# Exploring a minibinder for an ABM domain-containing protein

The target is an ABM domain-containing protein from Actinomycetes.

Target sequence: MSDFLVYLDTSDVQPGKLGELKVAMEDLASFVEANEPRIIAYDVYFSDDGTRMNVLQVHQDLASLEFHLEVAGPRFPPIAPLVRLRTIEIFGAVNEELVKQLEAKTQLLGGTVIIRNLHAGFARVAV

Starting binder sequence: GKIIIETLEELRKAVEDHKKNEPSKEEIIELFQGAGEFYEKNKDDPEKAKLAQYTMSVAFKQMLDILKQQ

Predicted structure:
């Protein structure tokens, strides 16, 4: 059974903000790459028409996501006016305090937190 | 209601009042949104942008503190 934790958020892109949002998200992803060596993947995706954004994160464990929220969280609020957050989905085991951190984000940015429990699977990642 | 913040001085006062007065969830959301709009309108001015980002971080921490008490 994998201890990996996958974070996926879904946002609408505010009208006219796609170009600015792309630049801001490139800067944020570079910060994460430089400062969070335990994250396996941090990827930003846009739909073909540029109206939807996803941020996909693959973490080695719950502690990696907690660290991410601590060090990158203060950098997310300037992105808030560029998007409208719809969901944060977590695939994996969480604790109550992590859920409250995610709920603080959705209380401020909109949307809901959704937890998906592992039923079966595997991960082939050299750690 | 929505909070409208138009000047640096208004933003300074708003964040100071929130730090002193134990705001409600609604007031925290209003501050966060008002500071976000102020940031968007003023991001070319480094001082205004920095204070707006700080204000949004204060609101996030305040919201988290409220949720931890539940």
């Amino acid at each position: 059974m994998s201890d990996f934790l996958v974070y996926l958020d879904t946002s609408d892109v505010q009208p006219g903000k796609l170009g600015e949002l792309k630049v801001a998200m490139e800067d944020l992803a570079s910060f994460v790459e430089a400062n969070e060596p335990r994250i396996i993947a941090y990827d930003v995706y846009f739909s073909d028409d540029g109206t939807r954004m996803n941020v996909l994160q693959v973490h080695q464990d719950l502690a990696s996501l907690e660290f991410h929220l601590e060090v990158a969280g203060p950098r997310f609020p300037p992105i808030a006016p560029l998007v409208r957050l719809r969901t944060i989905e977590i695939f994996g085991a969480v604790n109550e305090e992590l859920v409250k951190q995610l709920e603080a984000k959705t209380q401020l940015l909109g949307g809901t937190v959704i937890i998906r429990n592992l039923h079966a699977g595997f991960a082939r990642v050299a750690v | 209601g929505k909070i409208i913040i138009e000047t640096l001085e208004e933003l300074r006062k708003a964040v100071e009042d929130h730090k002193k007065n134990e705001p409600s969830k609604e007031e925290i959301i209003e501050l966060f949104q008002g500071a976000g709009e102020f940031y968007e309108k003023n991001k070319d001015d480094p001082e205004k942008a920095k204070l707006a980002q700080y204000t949004m971080s204060v609101a996030f921490k305040q919201m988290l503190d409220i949720l931890k008490q539940q």

Every structure and binding effect described here is a computer prediction, and nothing has been measured.

## Candidate 1: Q53Y + L64W

Both mutations lie in the binder's third helix, where Q53 rests on target P78 and L64 meets target K100, Q101 and A104. What do two large aromatic side chains do here?

Prediction: The candidate underperforms the starting binder in silico, so the start remains the working design. Y53 spreads over target P74, R75, P77 and P78, hydrogen bonding to the backbone of the first two. W64 keeps only Q101, and binder K43 stops leaning on target E20. The losses may outweigh the gains, but the two mutations cannot be judged separately.

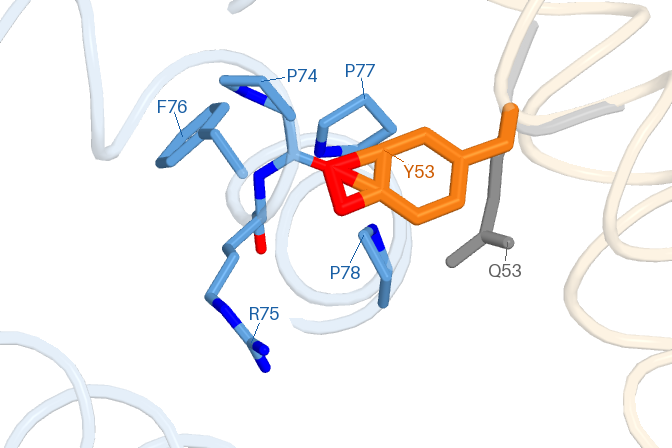
Q53Y beside target P74, R75, F76, P77 and P78, with the old side chain in gray, the new one in orange and target residues in blue. In every panel, a dashed line is a polar contact in that particular model; the text counts only contacts that most of the models share.

## Candidate 2: G36W

G36, in the binder's second helix, just grazes target P81. What happens when the smallest residue gives way to the largest?

Prediction: Computed binding goes down sharply, and the mutation is dropped. The binder no longer has a reliable modelled position on the target. Glycine probably lets this helix approach closely, leaving too little room for tryptophan.

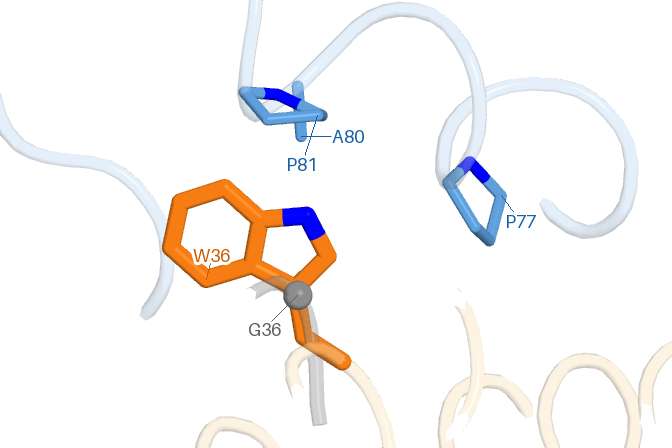
G36W with target P77, A80 and P81.

## Candidate 3: E40L

Binder E40, in the second helix, forms a salt bridge with target K17 but also sits near the negative charge of target E20. How does an uncharged leucine compare?

Prediction: The modelled interaction gets stronger, and E40L enters the working design. L40 settles against target P81 and L82, while binder K43 loses its close fit against E20. Covering a nonpolar patch and removing a charge repulsion appear to be worth more than the salt bridge.

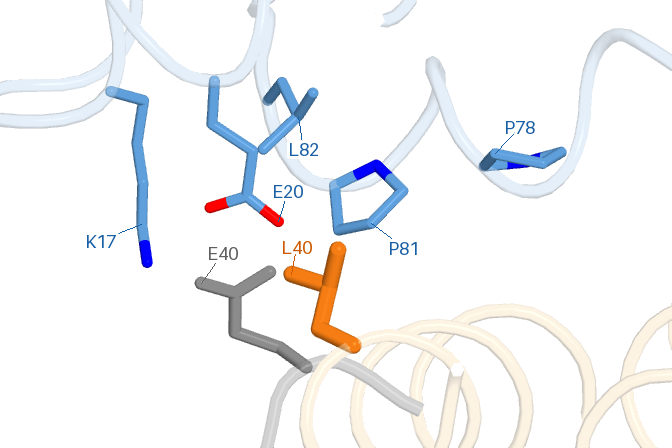
E40L among target K17, E20, P78, P81 and L82.

## Candidate 4: F32I + M56E

F32, in the binder's second helix, lies against target F76, A80, L108 and L109. M56, in the third, touches target P77. How does the interface respond to a branched side chain at one site and an acid at the other?

Prediction: This pair underperforms the working design by a wide margin and is discarded. The modelled complex is too uncertain to show new contacts. Isoleucine may cover less of the hydrophobic patch, and glutamate may be costly to bury against proline. Either or both could be responsible.

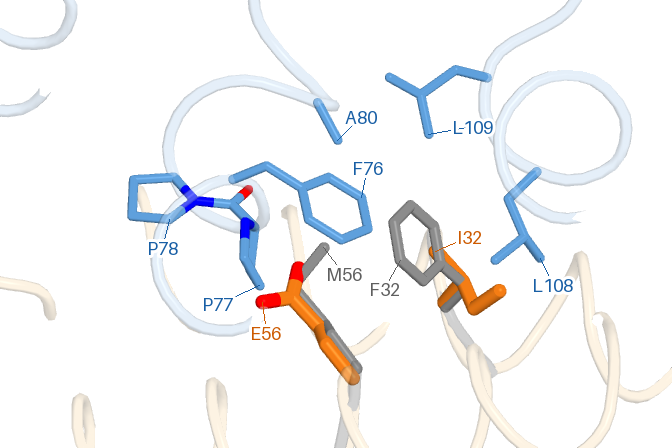
F32I + M56E, laid onto the earlier design's pose, with target F76, P77, P78, A80, L108 and L109.

## Candidate 5: E37D

Binder E37 sits in the second helix and makes no consistent contact with the target. Does it matter if its side chain is one carbon shorter?

Prediction: The mutation is predicted to be harmless, with no clear benefit, so the working design keeps E37. D37 does not engage the target either. With the charge preserved and no contact at stake, the interface probably has little to respond to.

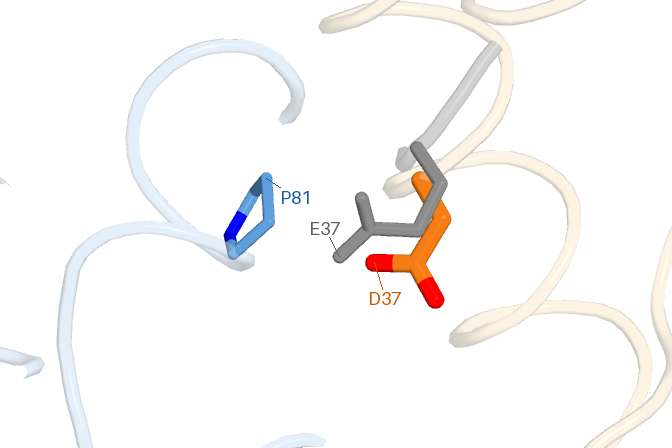
E37D shown with target P81.

## Candidate 6: Q53E

In the current working design, binder Q53 touches target P77. Glutamate has nearly the same shape but carries a negative charge. What does that exchange do?

Prediction: Computed binding goes up, and Q53E joins E40L in the working design. E53 reaches both P77 and P78 of the target, and binder K43 again leans on target E20. A slightly different seating may be what helps. E53 forms no salt bridge with the target, so the contacts leave the role of its charge unexplained.

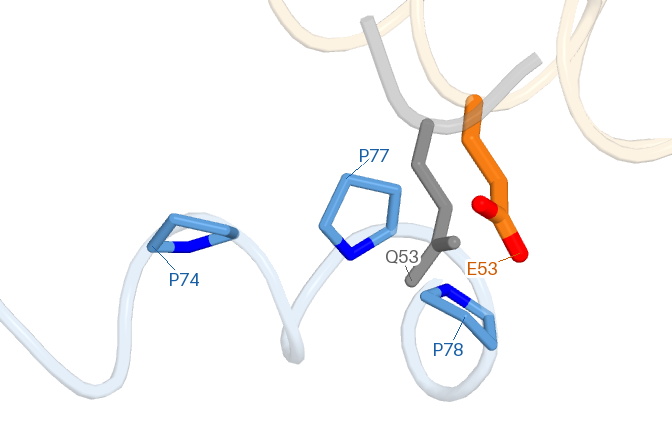
Q53E next to target P74, P77 and P78.

## Candidate 7: M56L

Binder M56 lies against target P77. Leucine is also hydrophobic and similar in size, but it is branched. Are the two interchangeable here?

Prediction: The modelled interaction gets much weaker, and M56 stays. L56 still touches P77, so the contacts do not account for the drop. Perhaps methionine's slender, flexible chain follows the proline surface in a way that leucine cannot.

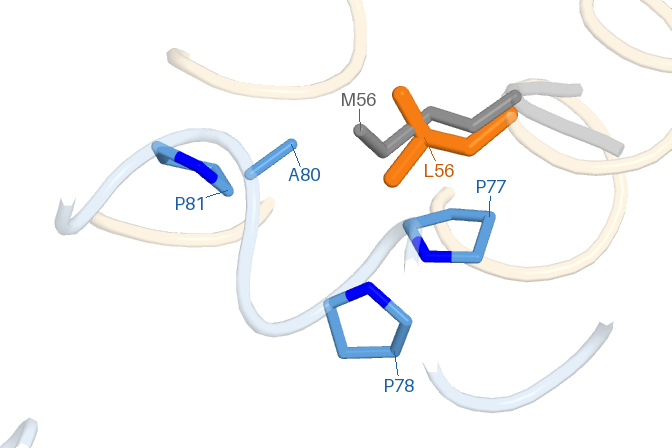
M56L with target P77, P78, A80 and P81.

## Candidate 8: L67F

Near the end of the binder's third helix, L67 touches target E103 and A104, and its backbone hydrogen bonds to target K100. What does a larger, aromatic side chain bring?

Prediction: L67F is predicted to be very harmful and is set aside. F67 keeps E103 and A104 and adds target Q107, but the hydrogen bond disappears. Binder L40, F60 and L64 also lose touch with target L82, A104 and K100, respectively. The ring may shift the binder, gaining one contact at the expense of several.

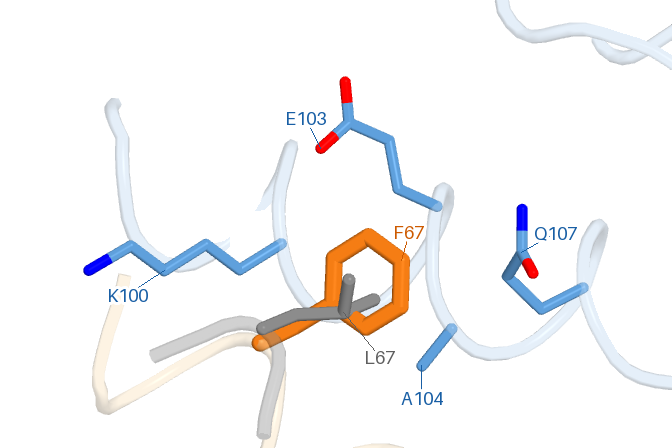
L67F beside target K100, E103, A104 and Q107.

## Candidate 9: E53M + M56F

Binder E53 covers target P77 and P78, and M56 shares P77 one helical turn away. How do a methionine and a phenylalanine fare against these nonpolar rings?

Prediction: Computed binding falls steeply, and neither mutation is kept. M53 moves to target P74, while F56 takes over P77 and P78. Binder F32 trades target A80 for P77, binder F60 picks up target Q101, and binder K43 loses its snug contact with target E20. The rearrangement suggests a poorer overall fit, though it cannot be assigned to one mutation.

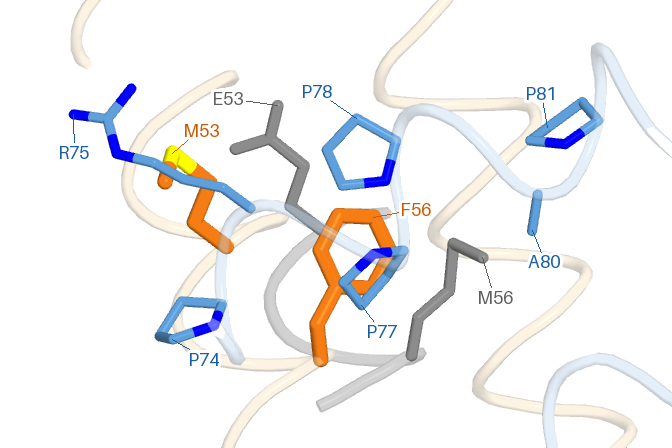
E53M + M56F with target P74, R75, P77, P78, A80 and P81.

## Candidate 10: F32L

Binder F32 now spans target A80, L108 and L109. Leucine keeps the position hydrophobic without a ring. What follows?

Prediction: The candidate underperforms badly in silico, so F32 remains. L32 reaches only L108, and binder F60 exchanges target A104 for L109. This patch seems to need the reach and broad face of an aromatic side chain.

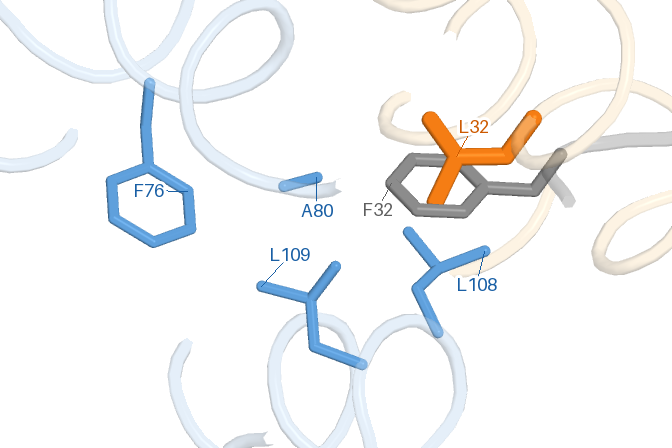
F32L with target F76, A80, L108 and L109.

## Candidate 11: F32Y + Q70E

The first mutation adds a hydroxyl to the binder ring that contacts target A80, L108 and L109. The second puts a negative charge on the binder's last residue, which only brushes target K100. What is their combined effect?

Prediction: The pair outperforms the working design in silico, and both mutations are carried forward. Y32 keeps all three contacts, E70 still only brushes K100, and binder K43 eases away from target E20. Tyrosine preserves the aromatic face, and E70 might feel some attraction to the lysine. Still, the contacts show no clear cause, and neither mutation can take the credit alone.

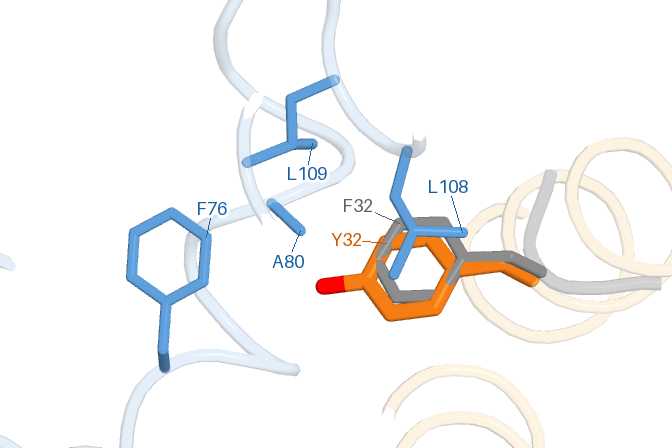
F32Y with target F76, A80, L108 and L109.

## Candidate 12: L67N

Binder L67 touches target E103 and A104 and makes a backbone hydrogen bond to K100. Asparagine is similar in shape but polar. How does it suit these mostly polar neighbors?

Prediction: The modelled interaction becomes far weaker, and L67 is retained. N67 hydrogen bonds to target Q107 and the K100 backbone and rests against K100, but it leaves E103 and A104.

The effects spread. Binder F60 swaps target A104 for F76, and binder L64 loses K100, to which binder E70 gains a backbone hydrogen bond. Binder K68 gives up a salt bridge with target E97 and touches Q101 instead. The new hydrogen bonds apparently cannot replace leucine's nonpolar fit.

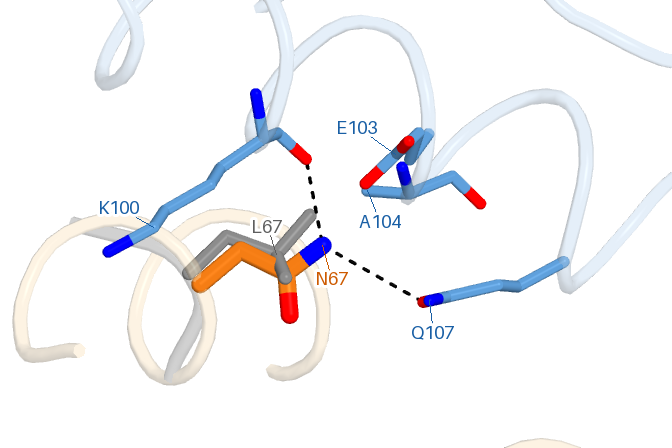
L67N, with the old binder laid onto the new pose, beside target K100, E103, A104 and Q107.

## Candidate 13: F60K

F60, in the middle of the binder's third helix, lies across target A104, K105 and L108. What happens with a long, positively charged lysine in its place?

Prediction: Computed binding drops a long way, and the working design keeps F60. K60 holds on to L108 alone. The loss of ring surface probably matters, and a positive charge near target K105 may add to the cost.

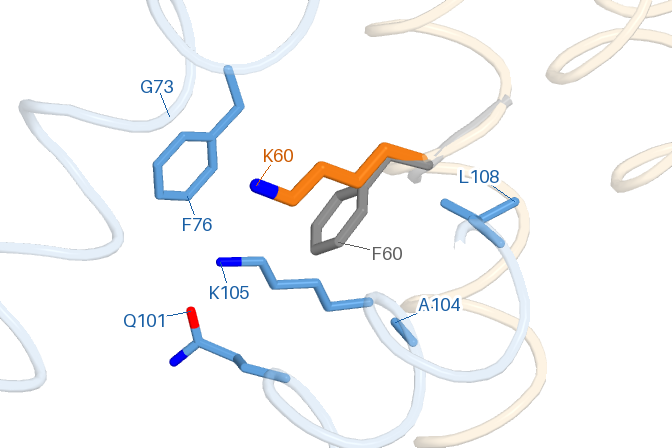
F60K among target G73, F76, Q101, A104, K105 and L108.

## Candidate 14: Y32A + K68E

Binder Y32 covers target A80, L108 and L109, while K68, in the third helix, forms a salt bridge with target E97. What comes of trimming one side chain and reversing the other's charge?

Prediction: Together the mutations are predicted to be very harmful, and both are left behind. A32 hardly reaches target L108. E68 loses the salt bridge and makes only glancing contact with target K100. Each removes a plausible source of attraction, but their shares of the loss are unknown.

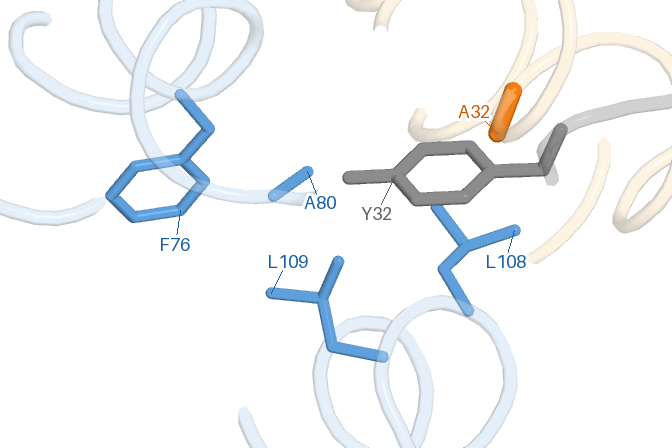
Y32A with target F76, A80, L108 and L109.

## Candidate 15: Y39R + E53Q

Y39, in the binder's second helix, rests on target P78, and binder E53 touches both P77 and P78. How does arginine at 39 fare alongside a return to glutamine at 53?

Prediction: The modelled interaction gets weaker, so the working design is unchanged. R39 still meets P78, but Q53 reaches only P77. This agrees with the earlier preference for glutamate at 53. Arginine may also match proline less well than a flat ring does, although its effect is not isolated.

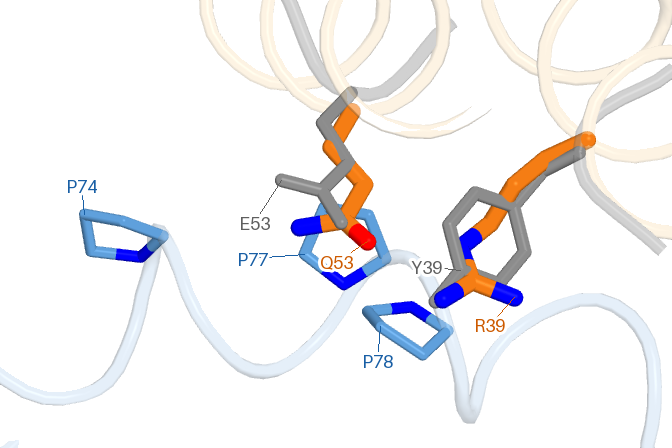
Y39R + E53Q beside target P74, P77 and P78.

## Candidate 16: L67F

L67F returns, this time in a binder carrying Y32 and E70. L67 still touches target E103 and A104 and hydrogen bonds through its backbone to K100. How does phenylalanine do in this setting?

Prediction: Computed binding again goes down sharply, and leucine stays. F67 contacts target E103, A104 and Q107 but lacks the hydrogen bond to K100. The repeated result suggests a local mismatch in shape.

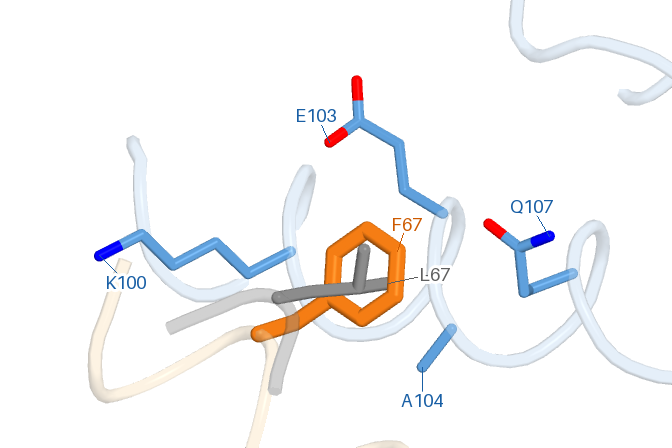
L67F with target K100, E103, A104 and Q107.

## What this target wants from a binder

The best design is candidate 11, which carries F32Y + E40L + Q53E + Q70E. It far outperforms the starting binder in silico, and its interface is predicted with confidence.

Final binder sequence: GKIIIETLEELRKAVEDHKKNEPSKEEIIELYQGAGEFYLKNKDDPEKAKLAEYTMSVAFKQMLDILKQE

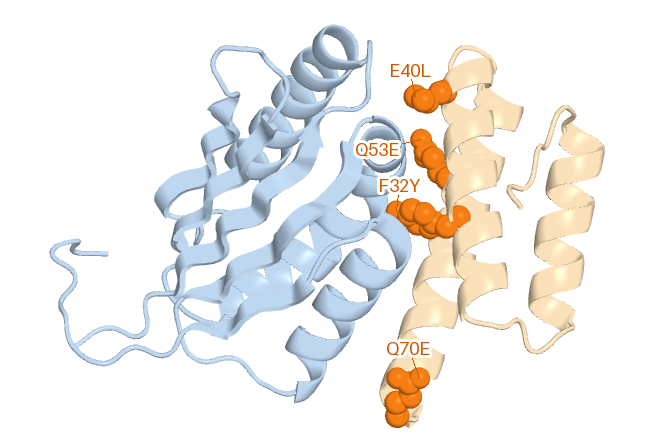
The final complex, with the target in pale blue, the binder in pale orange and the side chains that differ from the start as orange spheres.

The predictions favor aromatic side chains on the target's hydrophobic surface around L108. Binder position 32 does well with phenylalanine or tyrosine spanning A80, L108 and L109, and binder F60 covers A104, K105 and L108. Further along the binder, M63, L64 and L67 follow the target helix between K100 and L108, with leucine preferred at 67 over both phenylalanine and asparagine.

At the target's prolines, the predictions favor binder M56 against P77, E53 across P77 and P78, and L40 against P81 and L82. Binder Y39 also rests on P78. Salt bridges from binder K43 to target E20 and from binder K68 to target E97 flank the interface, though neither residue was varied alone.

The changes to avoid, according to the predictions, are a bulky residue at binder position 36, loss of the ring at 32 or 60, and even the modest swap of methionine for leucine at 56. Extra bulk or new hydrogen bonds tend not to pay when they displace close nonpolar contacts.